Substitutions in a minibinder against a bacterial DinB-like domain-containing protein

The target was a bacterial DinB-like domain-containing protein: MGDQSDIDISPYKHAVLDMFCWMIEEAFDGDEQSLMANLKNIREEDWTALPPGGGRSIADILEHIGWCKWMYQDYAFGTASLRGYQPPLIPADGARTRPNNELIQWLREGHNKWLASVRVLKADGELERIRLTNWGEHLPTQTIIRIMIAHDYYHAGEINHLRSLLQRTDHWEYESSPGNGSMDSDAS

The starting binder was: MDEFRRKIVERIAKIEDPVNKIMARSGFKYFDMIMDELERDGEISPAAADQVLKRLDDLFKELFG

Modelled complex:
């Protein structure tokens, strides 16, 4: 009587890997808590505005996120050859010259390369394999993946807060807000 | 009513760290969809589904606990 349950079980060699790939995508461009969802309704002047007292603009935060995706991919899965920000990403004088649409495209490219590296893994046992990080630690693959998923959510919250301060509106009412339904859908 | 699914949802609701809570919810959503399809199609028995969900709960304690 338990024979059908035993016969019907297929071993999920990569079930956790599949879950992580789903989670990677959802943190990046999924629901209202995702990174890309929190980039909606950013006005042109918001991208480079600094918070009171200094800190990083939304554009600075996106550049950081994208660079982390390239660095984590290179150290965990590549040759560990990248060193900090490369000159083409940050000008020698520190001035930002990258248009916002190119920044977003570059961010997506880094994300897609990171995700592709995880998708190459074929079995959940590979998640225990120790890999190098760009700050010198050796961590299990699953820990590195978890950090990168958390990183998108963490900075999405940071961006949400900055956007709310700059626009003087509460973006946390997105799910059920009667006044926050995309009446003004200017994505520029 | 799936007892293990309920236990996992209750555990997720108790996670204090907001980022860990969101991540656990995302991972559970994936498995909940897949397990529903497998059960509906007769591809997995309820006992086998319980074993998978038990392993998922253990993993979530380790990763997001």
């Amino acid at each position: 009587m338990g024979d059908q349950s035993d016969i019907d079980i297929s071993p999920y060699k990569h079930a956790v890997l599949d879950m992580f790939c789903w989670m990677i995508e959802e943190a990046f461009d999924g629901d209202e808590q995702s990174l890309m969802a929190n980039l909606k309704n950013i006005r042109e002047e918001d991208w480079t505005a600094l918070p009171p007292g200094g800190g990083r603009s939304i554009a600075d935060i996106l550049e950081h996120i994208g660079w982390c995706k390239w660095m984590y991919q290179d150290y965990a899965f590549g040759t560990a050859s990248l060193r900090g920000y490369q000159p083409p990403l940050i000008p020698a004088d520190g001035a930002r010259t990258r248009p916002n649409n190119e920044l977003i495209q570059w961010l997506r490219e880094g994300h897609n390369k990171w995700l592709a590296s995880v998708r190459v893994l074929k079995a959940d046992g590979e998640l225990e394999r120790i890999r190098l990080t760009n700050w010198g630690e050796h961590l299990p693959t699953q820990t590195i993946i978890r950090i990168m998923i958390a990183h998108d959510y963490y900075h999405a919250g940071e961006i949400n807060h900055l956007r709310s301060l700059l626009q003087r509106t509460d973006h946390w009412e997105y799910e059920s807000s009667p006044g926050n339904g995309s009446m003004d859908s200017d994505a520029s | 009513m799936d007892e293990f699914r309920r236990k996992i949802v209750e555990r997720i609701a108790k996670i204090e760290d907001p980022v860990n809570k969101i991540m656990a919810r995302s991972g559970f959503k994936y498995f909940d969809m897949i397990m529903d399809e497998l059960e509906r199609d007769g591809e997995i028995s309820p006992a086998a589904a319980d074993q998978v969900l038990k392993r998922l709960d253990d993993l979530f304690k380790e990763l997001f606990g």

Nothing was measured; all structures and effects on binding were computed.

The first mutant, Ile22Val + Lys29Ile, altered binder helix 2, where Ile22 lay against target Gln33 and Tyr153, and Lys29 touched target Trp22 and formed a salt bridge with Glu26. It was predicted to bind far less strongly than the starting design, which remained the running best. No reliable pose emerged, possibly reflecting the lost charge pair and reduced packing.

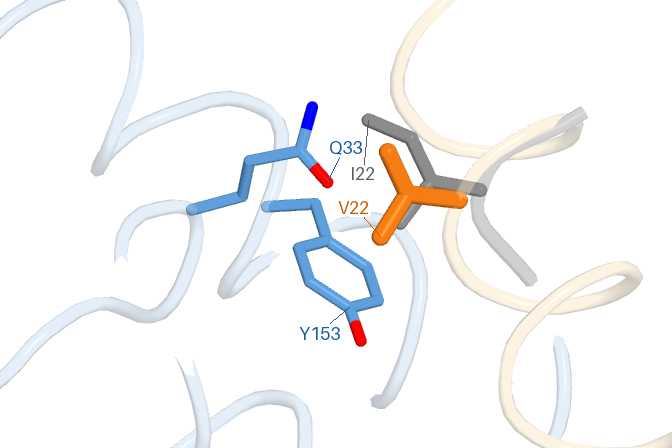
Ile22Val overlaid on the earlier pose near target Gln33 and Tyr153, with the old side chain gray, the new orange and target residues blue. Each close-up shows one of several predicted models, with close polar atoms joined by dashes; the text counts only contacts that most of the models share.

Ile22Tyr + Ala48Val changed the same isoleucine and a helix 3 alanine that grazed target Ile9. Its predicted binding was judged worse than that of the running best. Tyr22 kept both neighbors and hydrogen-bonded to target Asp31, and Val48 met target Tyr12, while binder Met33 left target Trp22. These contacts did not clearly explain the decline.

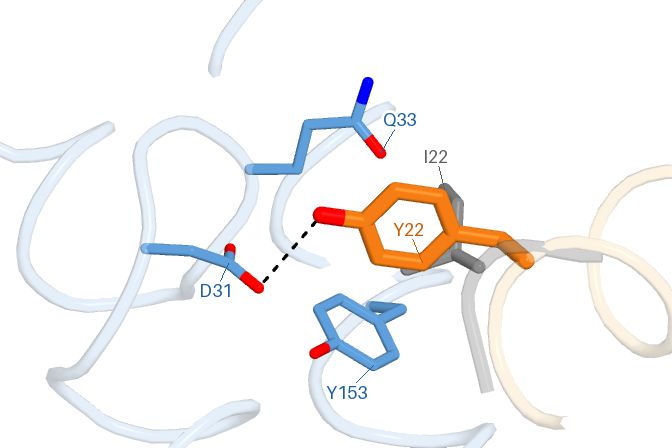
Ile22Tyr with target Asp31, Gln33 and Tyr153.

Gly27Trp + Leu63Asp replaced a helix 2 glycine close to target Met19 and Met23 and a helix 3 leucine resting on target Phe20 and Arg146. Predicted affinity fell steeply, and the binder could not be placed with confidence. Tryptophan may have lacked room, or aspartate may have been costly to bury beside phenylalanine.

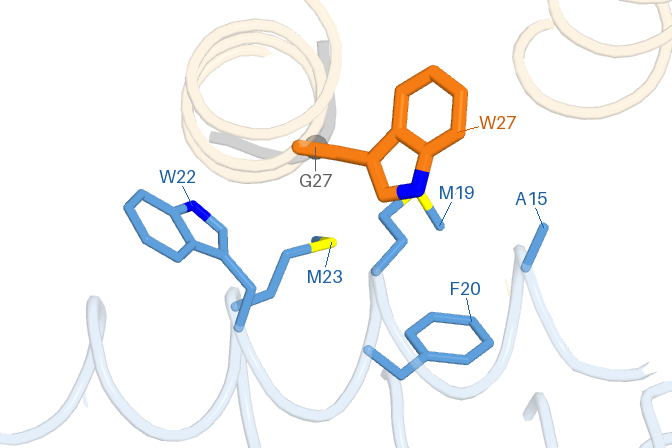
Gly27Trp overlaid on the earlier pose near target Met19 and Met23.

Lys29Tyr + Tyr30Val + Ile44Arg removed the partner of target Glu26, a tyrosine covering target Asp18, Met19 and Trp22, and a loop isoleucine without steady contact. The complex was expected to form far less readily. Its geometry was uncertain, but valine probably could not cover the same surface as an aromatic ring.

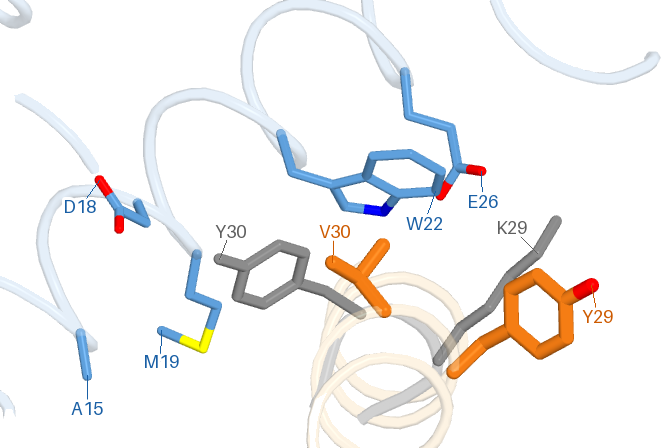
Lys29Tyr + Tyr30Val overlaid on the earlier pose near target Met19, Trp22 and Glu26.

In Glu43Ala + Gln51Ala + Leu59Val, only Leu59, on helix 3, had been in steady contact, with target Val16. The predicted advantage went to the mutant by a wide margin, and it became the running best. Val59 touched target Val16 and Phe20, and Ala51 brushed target Ile9. Binder Arg55 gained a salt bridge to target Asp124, and binder Leu56 reached target Met19. Shorter side chains may have let helix 3 settle closer, although no substitution was tested alone.

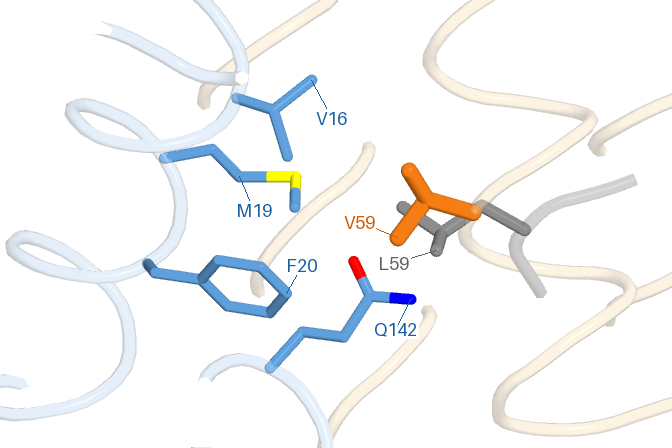
Leu59Val with target Val16, Met19, Phe20 and Gln142.

Phe31Trp + Ala47Tyr enlarged a helix 2 phenylalanine, then without steady contact, and a helix 3 alanine skimming target Ile7. Modelled binding was much weaker than for the running best, with no dependable pose. Either larger side chain could have crowded the interface.

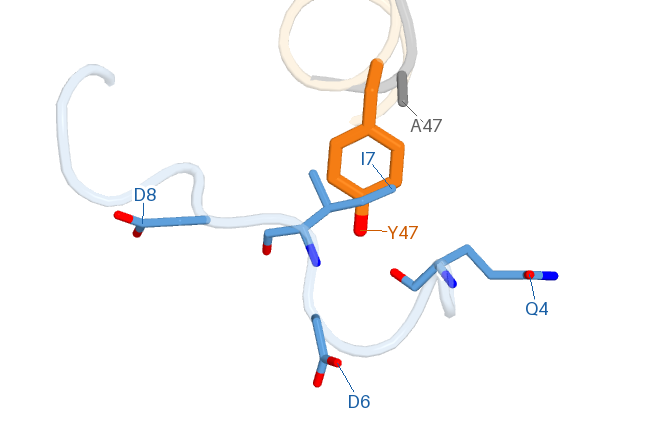
Ala47Tyr overlaid on the earlier pose near target Gln4, Asp6, Ile7 and Asp8.

Ala48Ile + Arg55Phe + Leu56Glu altered helix 3, where Ala48 grazed target Ile7 and Ile9, Arg55 engaged target Ile9 and Asp124, and Leu56 touched target Met19. Computed binding was judged far worse, and no pose was established. The mutant removed a salt bridge and put a carboxylate at a nonpolar contact, both plausible penalties.

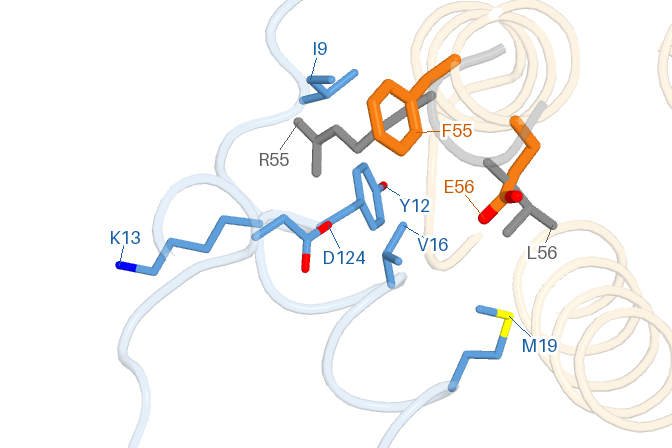
Arg55Phe + Leu56Glu overlaid on the earlier pose near target Ile9, Met19 and Asp124.

Ser26Arg + Phe64Tyr changed two light contacts: Ser26 with target Trp22, Met23, Glu26 and Tyr153, and Phe64 with target Arg146. Predicted affinity dropped sharply, leaving the placement unresolved. Arginine may have been too long for the space around the serine.

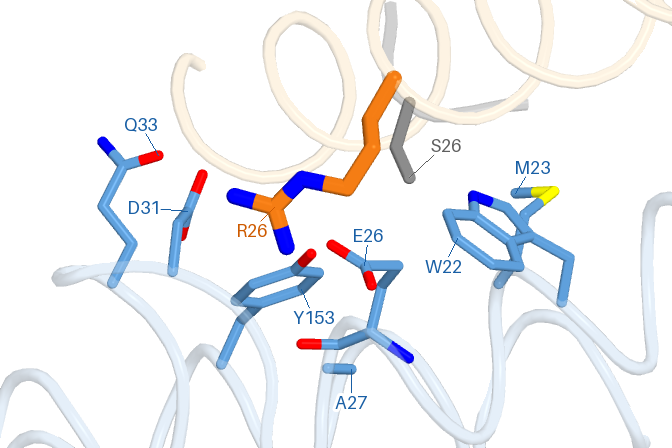
Ser26Arg overlaid on the earlier pose near target Trp22, Met23, Glu26 and Tyr153.

Phe4Tyr + Met33Lys changed residues on helices 1 and 2 that had no steady target contact in the running best. The complex was expected to form more readily, and both substitutions were carried forward. Neither new residue engaged the target. Binder Leu63 gained target Thr143, while binder Ile22, Tyr30 and Glu62 lost target Gln33, Asp18 and Gln142, respectively. The contacts did not account for the gain; more polar side chains may have suited the binder's own surface.

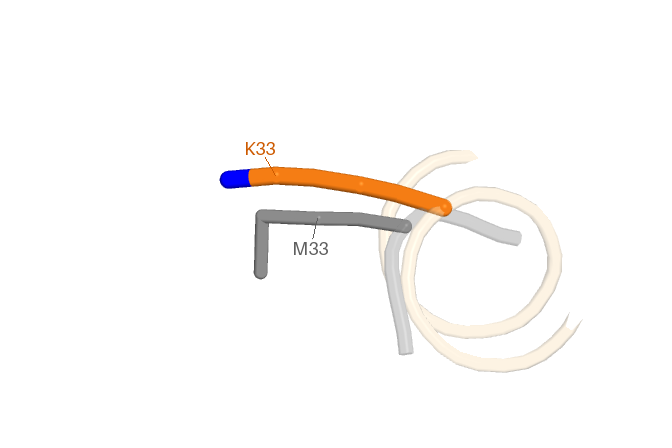
Met33Lys, with no target residue near enough to draw.

Phe31Tyr + Ala51Gln + Val59Leu reversed two earlier substitutions and added a hydroxyl to Phe31, now nestled against target Ala15, Val16 and Met19. Ala51 had brushed target Ile7 and Ile9, and Val59 had touched target Val16 and Phe20. The prediction strongly favored the running best. Tyr31 held no steady contact, Leu59 lost target Phe20, and binder Ala43 lost its backbone hydrogen bond to target Tyr12. The hydroxyl may have been unwelcome in a nonpolar patch, and leucine may have displaced helix 3.

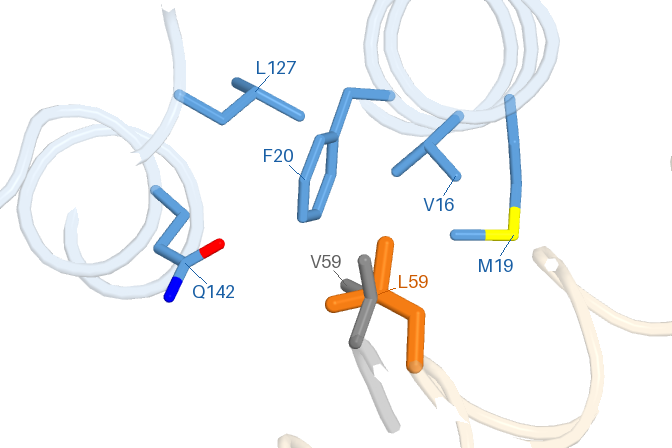
Val59Leu with target Val16, Met19, Phe20 and Gln142.

In Ser26Ile + Tyr30Trp + Asp50Ser, the serine had grazed target Trp22 and Glu26, the tyrosine had covered target Met19 and Trp22, and the aspartate had no lasting contact. The mutant was predicted to bind far less strongly and had no reliable pose. Added bulk near target Trp22 was a possible cause.

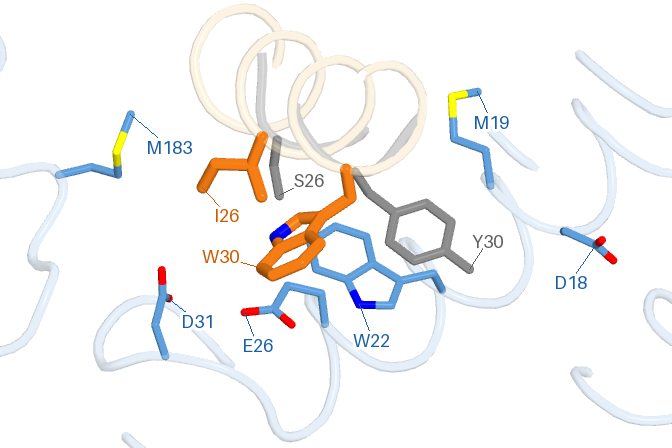
Ser26Ile + Tyr30Trp overlaid on the earlier pose near target Met19, Trp22 and Glu26.

Tyr30Phe + Arg55Tyr removed that tyrosine's hydroxyl and replaced the arginine that touched target Val16 and paired with Asp124. Predicted binding was judged worse. Phe30 retained the ring's contacts and added target Asp18, while Tyr55 touched target Ile9, Lys13 and Val16 and hydrogen-bonded to Asp124. That neutral bond may have been a poor substitute for the salt bridge. Binder Phe31 and Leu56 also lost target Val16, and binder Val59 lost target Phe20.

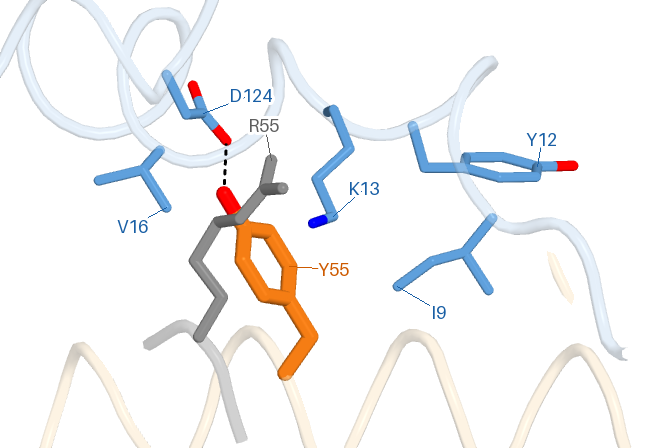
Arg55Tyr with target Ile9, Lys13, Val16 and Asp124.

Phe31Gln + Val52Ser + Leu56Arg replaced two residues sharing target Val16 and Met19, along with Val52, which lay on target Ile9 and Tyr12. Computed affinity moved far downward, and no credible pose remained. Polar side chains were probably ill suited to this hydrophobic surface.

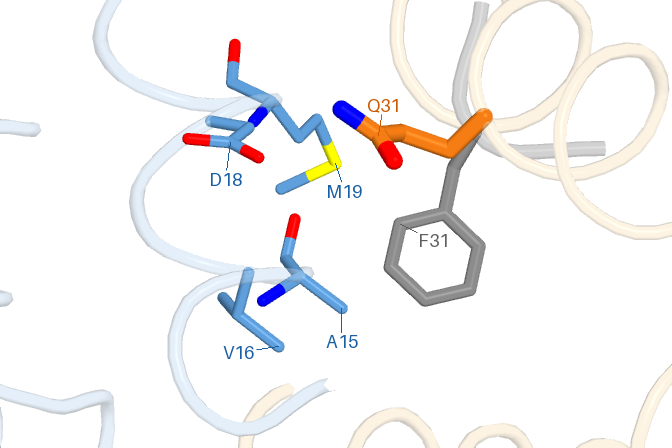
Phe31Gln overlaid on the earlier pose near target Ala15, Val16 and Met19.

Ser26Asp + Ala43Asn + Val59Leu changed the serine beside target Trp22 and Glu26, the loop alanine bonded to target Tyr12, and the valine on target Val16 and Phe20. The complex was expected to form less readily. Asn43 kept the backbone bond, but Asp26 touched target Trp22 and approached target Asp31, suggesting charge repulsion. Leu59 exchanged target Val16 for Gln142, and binder Arg55 and Leu56 also left Val16, consistent with a shifted helix 3.

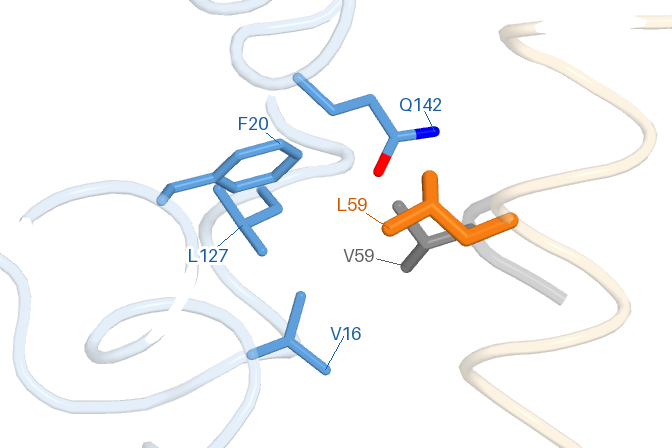
Val59Leu with target Val16, Phe20, Leu127 and Gln142.

Ala43Glu + Ala48Gln changed the same loop alanine and another that skimmed target Ile7, Asp8, Ile9 and Tyr12. Predicted binding was roughly tied, and the running best was retained. Glu43 preserved the bond to target Tyr12, presumably because it required only the backbone. Gln48 touched target Ile7 and hydrogen-bonded to the backbone of target Asp8, without evident net benefit.

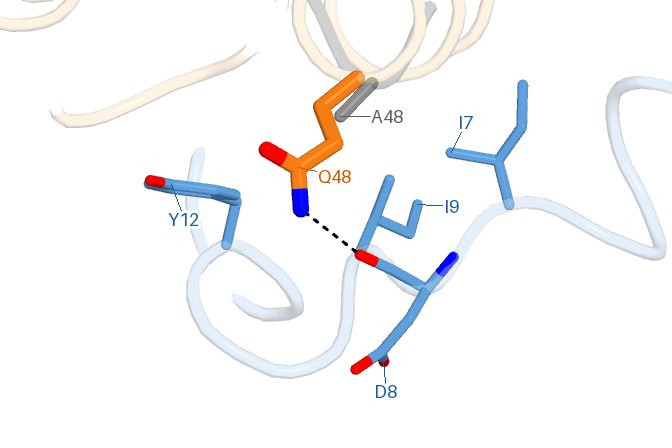
Ala48Gln with target Ile7, Asp8, Ile9 and Tyr12.

Asn20Ser + Arg25Val replaced helix 2 residues in slight contact with target Arg146 and Met183, respectively. The mutant was predicted to bind much less strongly and could not be reliably positioned. Such marginal contacts did not explain the loss, although both new residues tend to be poor helix formers.

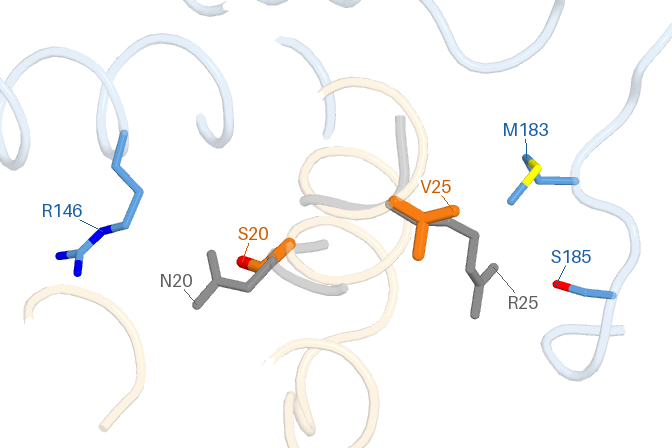
Asn20Ser + Arg25Val overlaid on the earlier pose near target Arg146, Met183 and Ser185.

Tyr30Leu + Ala51Gly + Glu62Asp replaced the ring on target Met19 and Trp22, the alanine near target Ile7 and Ile9, and a glutamate grazing target Gln142. Modelled binding was judged far worse, with an uncertain pose. Lost aromatic packing or destabilization of helix 3 by glycine could have contributed.

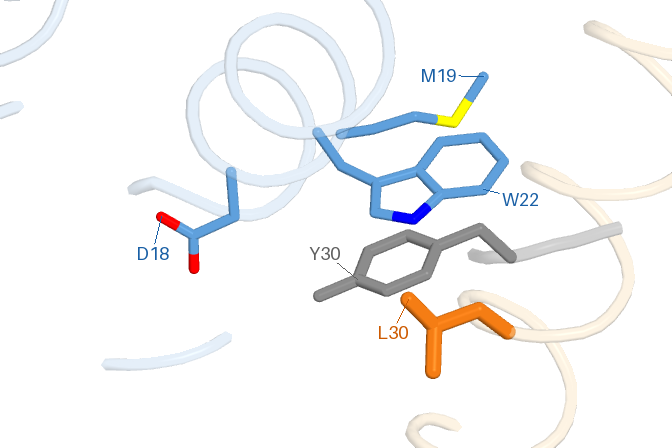
Tyr30Leu with target Asp18, Met19 and Trp22.

The best design, predicted to bind far better than the start, carried Phe4Tyr + Met33Lys + Glu43Ala + Gln51Ala + Leu59Val: MDEYRRKIVERIAKIEDPVNKIMARSGFKYFDKIMDELERDGAISPAAADAVLKRLDDVFKELFG

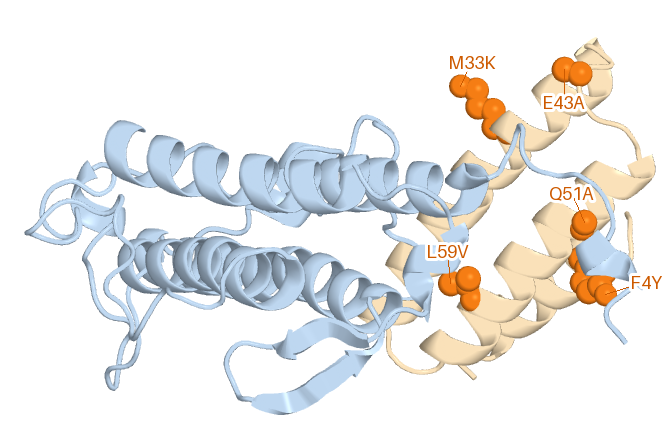
The final complex, with the target pale blue, the binder pale orange and side chains differing from the start as orange spheres.

Overall, the predictions favored a closely fitted hydrophobic face on binder helices 2 and 3, although combined substitutions left each individual preference an inference. Binder Tyr30 and Phe31 supplied aromatic rings around target Met19, while Val52, Leu56, Val59, Phe60 and Leu63 lined the target surface from Ile9 to Phe20. Binder Val19, Met23 and Phe64 extended the packing toward target Arg146 and Ala150. The favored polar contacts were a salt bridge from binder Arg55 to target Asp124 and a backbone bond from position 43, which accepted several side chains, to target Tyr12.

On the binder, the predictions preferred valine over leucine at 59, a small serine at 26 and alanine at 51. They disfavored mutants with charge at 56 or 63, large rings at 27 or 47, larger or more polar residues at 31, any tested replacement of Tyr30 or Arg55, or the joint loss of Asn20 and Arg25.